Scientist: The target comes from Streptococcus DNA polymerase III subunits gamma and tau: MRVQIMNQFKRKSHEYKAIKRYWKLIQQDSHKLSDKRFYRPTFRMHLTNKEILDKLLSYSEDLKDHYHLYQLLLFHFQNKNPKKFFGLIEDNLKKIHPLF

The starting design is a 93-residue minibinder: NDEEEYLREYEELIEELVRILREENFSESIVRSVRDGLREAARAAARGGKAGYIELLRAAVRAGEKIMAAAEASDDEEKSDKPMHLIARILAV

How does it sit?

Colleague: It has no reliable placement on the target. All structures and outcomes here are computed, not measured.

Scientist: The first round is H85K, in the binder's fourth helix, with no contacts to go on. Which way does predicted affinity move?

Colleague: Downward. Neither version settles into a clear pose, so contacts cannot explain why.

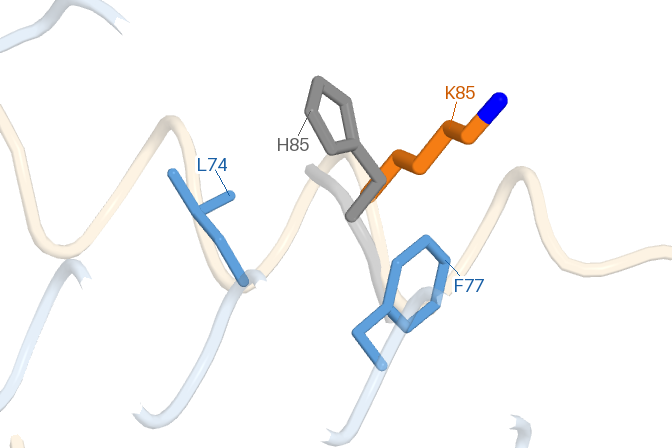
H85K near target Leu74 and Phe77, with the old side chain gray, the new orange and target residues blue. These views use one predicted model apiece and draw its polar contacts as dashes; the text goes by what most predictions agree on, which may be fewer bonds.

Scientist: Y53W and I54N alter the third helix, also without established contacts. Is a gain in affinity predicted?

Colleague: No, it is about unchanged, and placement stays uncertain. The start remains the running best.

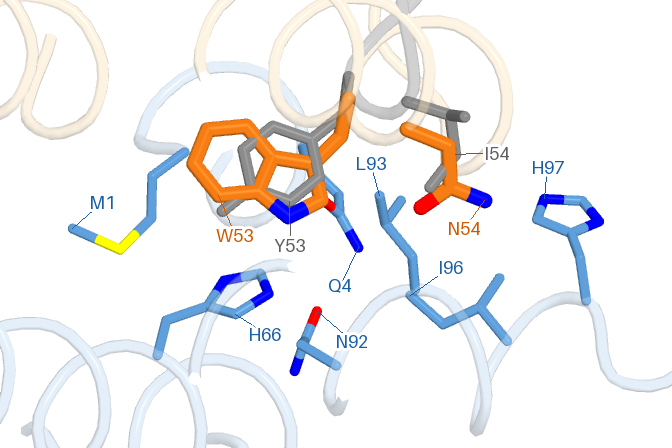
Y53W and I54N near target Gln4, His66 and Ile96.

Scientist: Next come Y6D in the first helix and D81L and A88F in the fourth, still without known partners. True or false: predicted binding weakens.

Colleague: False; it improves greatly, and all three carry forward. The binder now docks, with Asp6 forming a salt bridge to target Arg2 and Leu81 against target Lys80 and Pro82. Binder Phe88 nestles among target Tyr70, Leu73, Leu74, Phe77 and Phe85. Its ring plausibly fills a hydrophobic patch that alanine cannot, though no replacement earns sole credit.

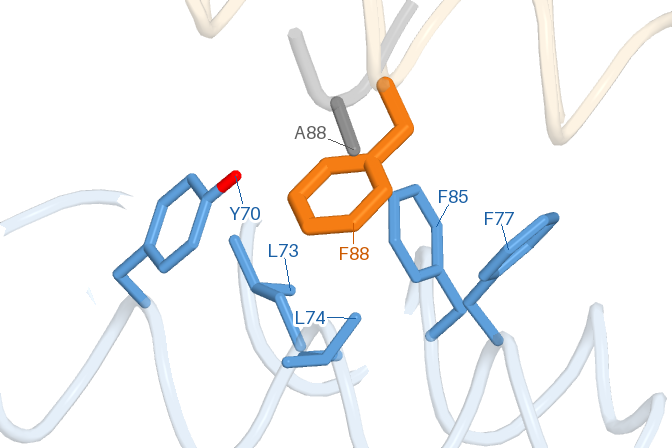
A88F among target Tyr70, Leu73, Leu74, Phe77 and Phe85.

Scientist: Binder Met68 touches target Pro82, Lys83 and Phe86, and binder Ile87 shares Phe86. Do M68Y and I87V sacrifice predicted strength?

Colleague: Yes, heavily, and the pose becomes unreliable. Tyrosine may crowd the site while the shorter valine leaves a gap, but their effects are not separated.

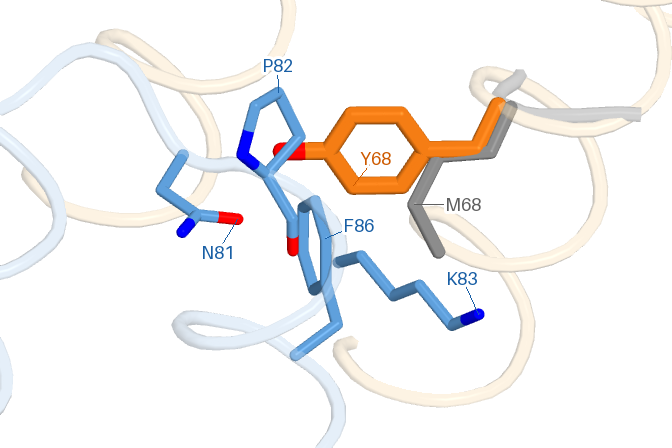
M68Y, overlaid on the earlier pose, near target Pro82, Lys83 and Phe86.

Scientist: Binder Glu65 sits near the like-charged target Glu90, and Phe88 occupies that hydrophobic patch. Do E65S and F88E make a weaker or stronger partner?

Colleague: Much weaker, the predictions suggest. Ser65 makes no lasting contact. Glu88 hydrogen-bonds to the backbone of target Leu74 but loses Leu73 and Phe77. Burying a charge probably costs more than easing the repulsion returns.

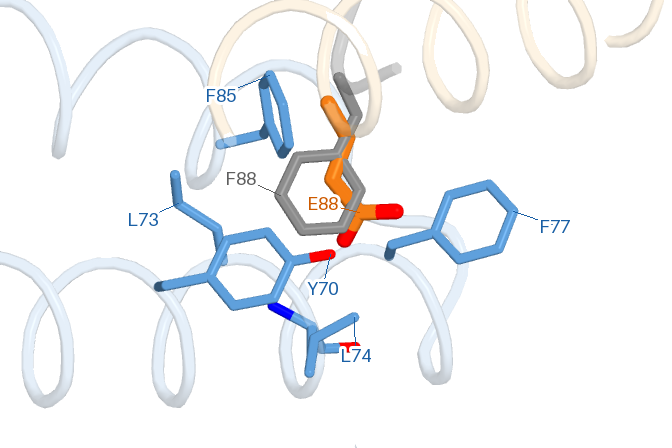
F88E among target Tyr70, Leu74 and Phe85.

Scientist: Binder His85 rests on target Phe77, while the terminal Val93 has no steady partner. Where do H85E and V93N take predicted affinity?

Colleague: Upward, giving a new running best. Glu85 keeps the Phe77 contact. Asn93 makes backbone-to-backbone hydrogen bonds with target Met1 and Arg2, and binder Ala92 does so with Arg2. Securing the tail may explain the gain, although Glu85 could contribute.

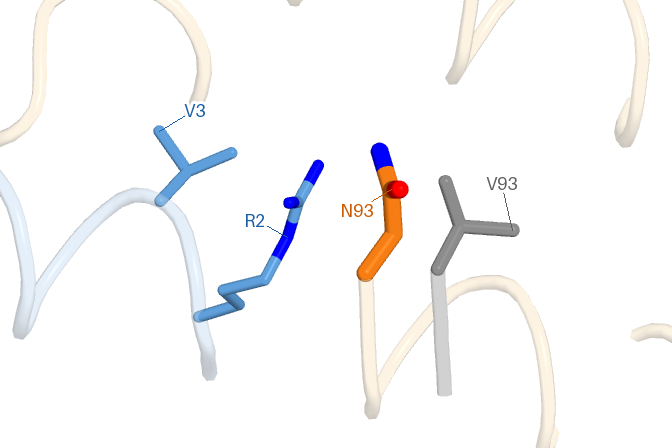
V93N beside target Arg2 and Val3.

Scientist: Binder Ile54 touches target Phe100, Val61 meets target Ile89 and Glu90, and Met68 lies against target Pro82, Lys83 and Phe86. Are I54V, V61K and M68A a predicted gain?

Colleague: No, affinity falls sharply, and no dependable pose remains. Shrinking two nonpolar side chains and charging another likely undermines the third helix's packing.

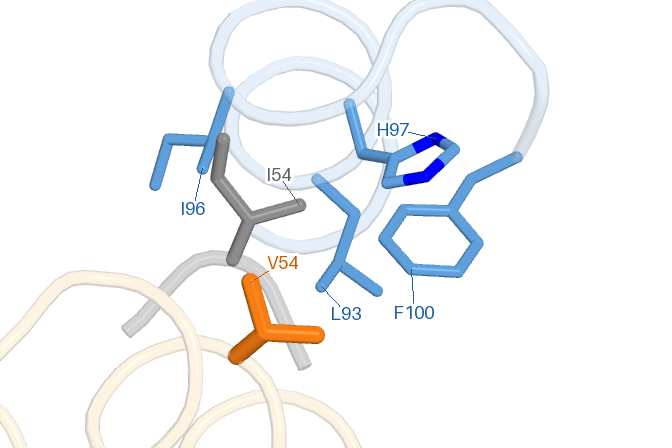
I54V near target Leu93, Ile96 and Phe100.

Scientist: Binder Tyr10 touches target Val3, while Glu85 and Phe88 share target Phe77. True or false: with Y10F, E85K and F88Y, modelled binding falls below the running best.

Colleague: True, far below. Phe10 loses Val3, while Lys85 keeps Phe77. Tyr88 hydrogen-bonds to the backbone of target Gln27 but leaves Phe77. Its hydroxyl may shift the ring unfavorably, though the other replacements could matter too.

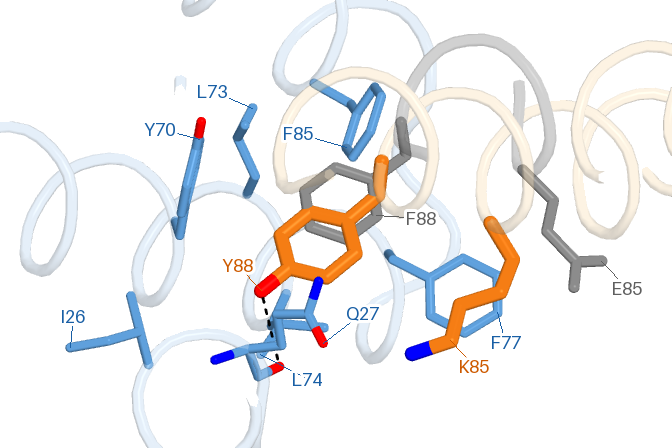
F88Y and E85K near target Gln27, Tyr70 and Phe77.

Scientist: Binder Tyr53 lies against target Met1, Gln4 and His66. Does Y53F sacrifice strength?

Colleague: No, predicted strength improves, and this becomes the running best. Phe53 keeps the same neighbors, and binder Ala92 gains target Tyr70. Perhaps the ring does the useful packing and the hydroxyl is costly to bury.

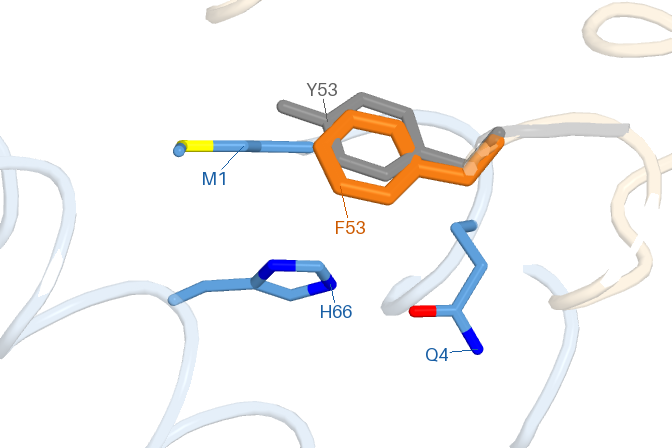
Y53F against target Met1, Gln4 and His66.

Scientist: Binder Asp2 forms a salt bridge with target Arg11, and Asp6 now touches target Val3. Is the variant with D2N and D6S a weaker or stronger partner?

Colleague: Apparently neither, by prediction, so both aspartates stay. Asn2 only grazes Arg11, and Ser6 retains Val3, suggesting these charges add little overall.

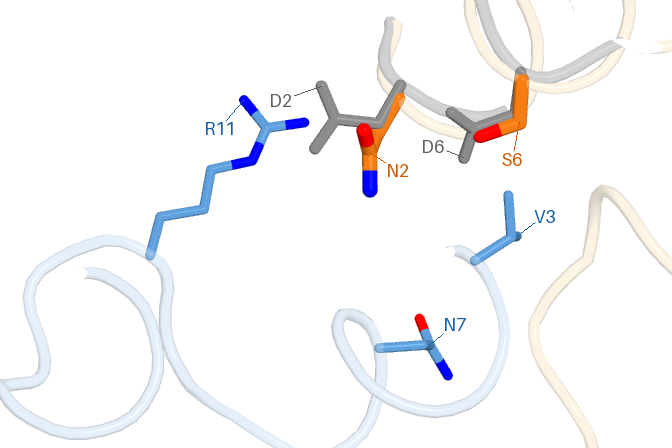
D6S and D2N near target Val3, Asn7 and Arg11.

Scientist: Binder Tyr10 contacts target Val3, Glu85 contacts target Phe77, and Asn93 bonds to the target's first three residues. Which way does computed affinity go with Y10H, E85F and N93R?

Colleague: Steeply downward. Binder Phe85 keeps Phe77, but Phe88 loses it. His10 lets go of Val3, and Arg93 merely brushes the target. Losing the terminal hydrogen bonds is one likely cause.

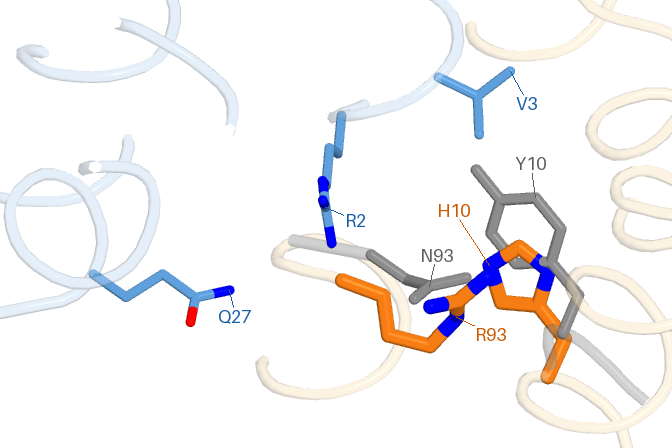
N93R and Y10H near target Arg2, Val3 and Gln27.

Scientist: Binder Lys50 pairs with target Asp62 and touches Phe100, Gly64 skims target Phe86, and Asn93 holds the tail. Do K50G, G64F and N93A raise predicted affinity?

Colleague: No, they greatly reduce it, leaving the placement uncertain. Removing polar anchors while adding bulk at a glycine could be responsible.

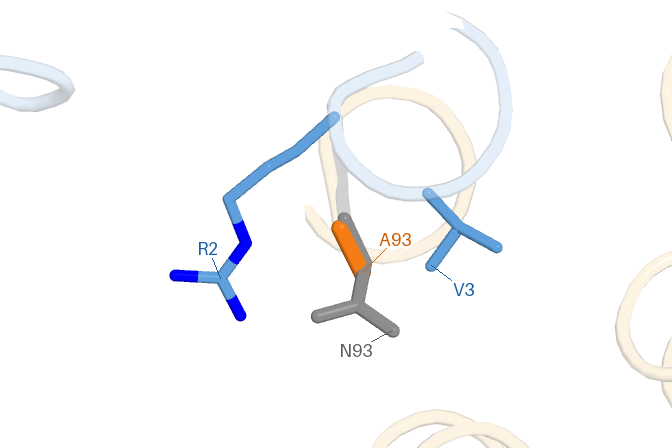
N93A beside target Arg2 and Val3.

Scientist: Binder Ile87 meets target Phe86, Phe88 fills its patch, and Ala92 contacts target Arg2 and Tyr70. True or false: I87L, F88Y and A92V weaken predicted binding.

Colleague: True, substantially. Leu87 retains Phe86, but Tyr88 again loses Phe77. Val92's backbone bonds to target Trp23 and Gln27 instead of Arg2, and neighboring tail bonds disappear. A displaced ring and tail may both contribute.

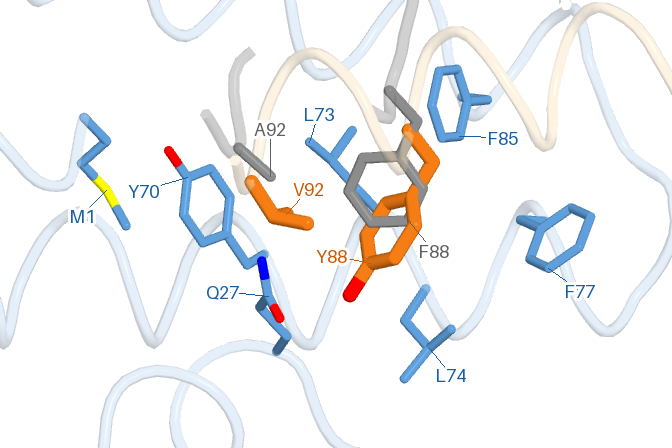
F88Y and A92V near target Gln27, Tyr70 and Phe77.

Scientist: Back to binder Met68, against target Pro82, Lys83 and Phe86. Does M68L cost any strength?

Colleague: No, predicted strength is roughly preserved, and methionine stays. Leucine reaches the same residues, so a similarly sized nonpolar chain seems sufficient.

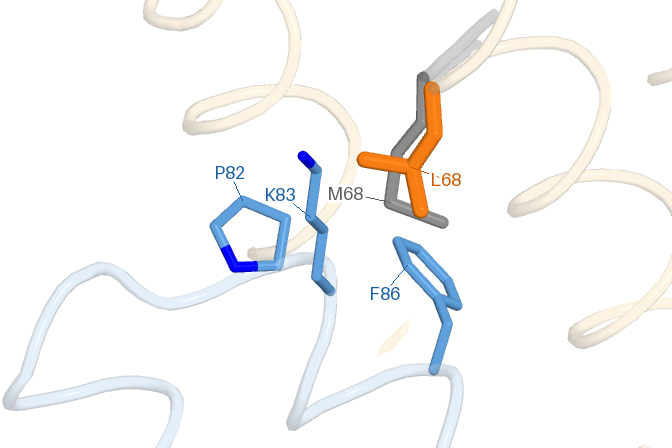
M68L against target Pro82, Lys83 and Phe86.

Scientist: Ala45, in the binder's second helix, just reaches target Val3. Does A45Y make a weaker or stronger partner?

Colleague: Far weaker, as modelled. Tyr45 bonds to the backbone of target Met1 and touches Gln4, but binder Phe53 loses Gln4, and the tail loses backbone bonds to target Arg2 and Val3. The large ring apparently disrupts better contacts than it adds.

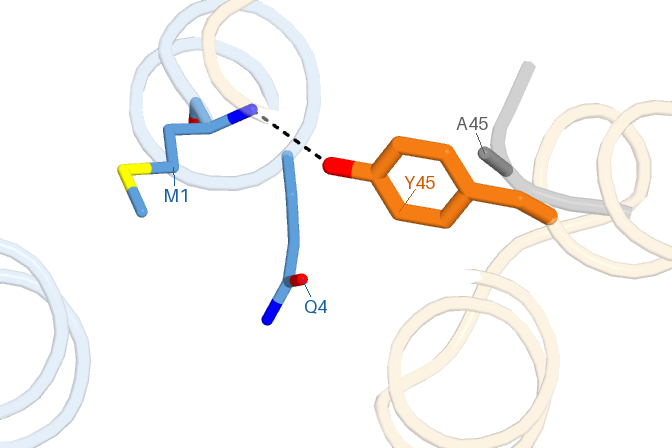
A45Y beside target Met1 and Gln4.

Scientist: Binder Leu81 leans on target Lys80 and Pro82. Where does predicted affinity move with L81E?

Colleague: Sharply downward. Glu81 gains a salt bridge to Lys80 but gives up the packing, and binder Asn93 loses a hydrogen bond to target Arg2. Nonpolar contact seems worth more here than charge pairing.

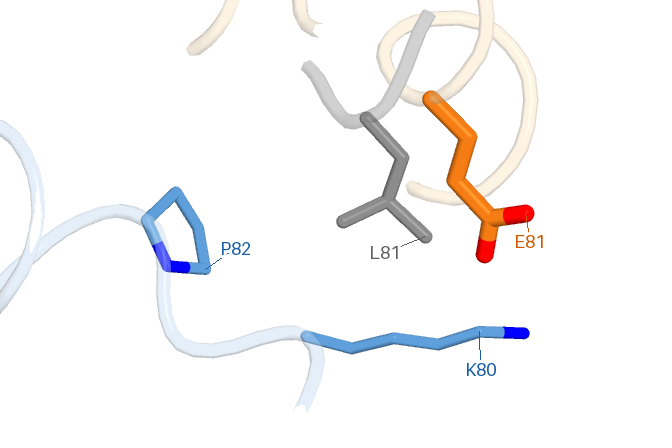
L81E beside target Lys80 and Pro82.

Scientist: Which design is best overall?

Colleague: The one carrying Y6D, Y53F, D81L, H85E, A88F and V93N, with a confidently modelled interface and far better predicted binding than the start: NDEEEDLREYEELIEELVRILREENFSESIVRSVRDGLREAARAAARGGKAGFIELLRAAVRAGEKIMAAAEASDDEEKSLKPMELIFRILAN

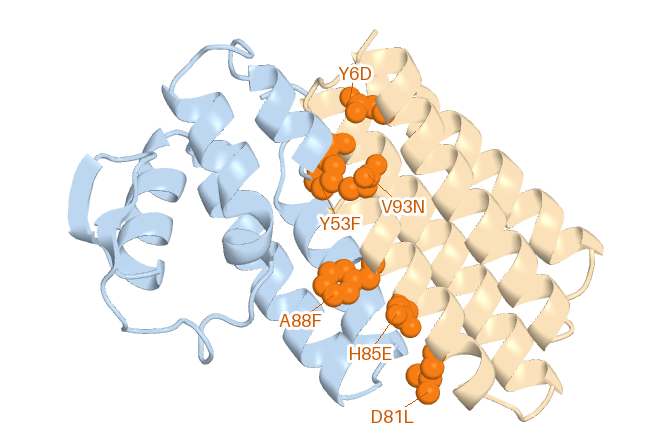
The final complex, with the target pale blue, the binder pale orange and side chains that differ from the start as orange spheres.

Scientist: What does this target want from a binder?

Colleague: The predictions favor a hydrophobic face on the binder's third and fourth helices. Phe88 sits in the target's aromatic and leucine patch, supported by nonpolar Leu81, Met84 and Ile87. Binder Leu57 and Val61 cover target Ile89, position 53 prefers phenylalanine to tyrosine, and 68 accepts methionine or leucine.

At the edges, they favor a tail with small Ala92 and polar Asn93 bonding to the target's first residues. Binder Glu9 and Lys50 form salt bridges with target Arg2 and Asp62, though neither is tested alone.

They disfavor glutamate at binder position 81 and tyrosine at 45. Less certainly, because those replacements come in groups, they argue against charge or a hydroxyl at 88, trimming the third helix's nonpolar contacts, and disturbing the tail.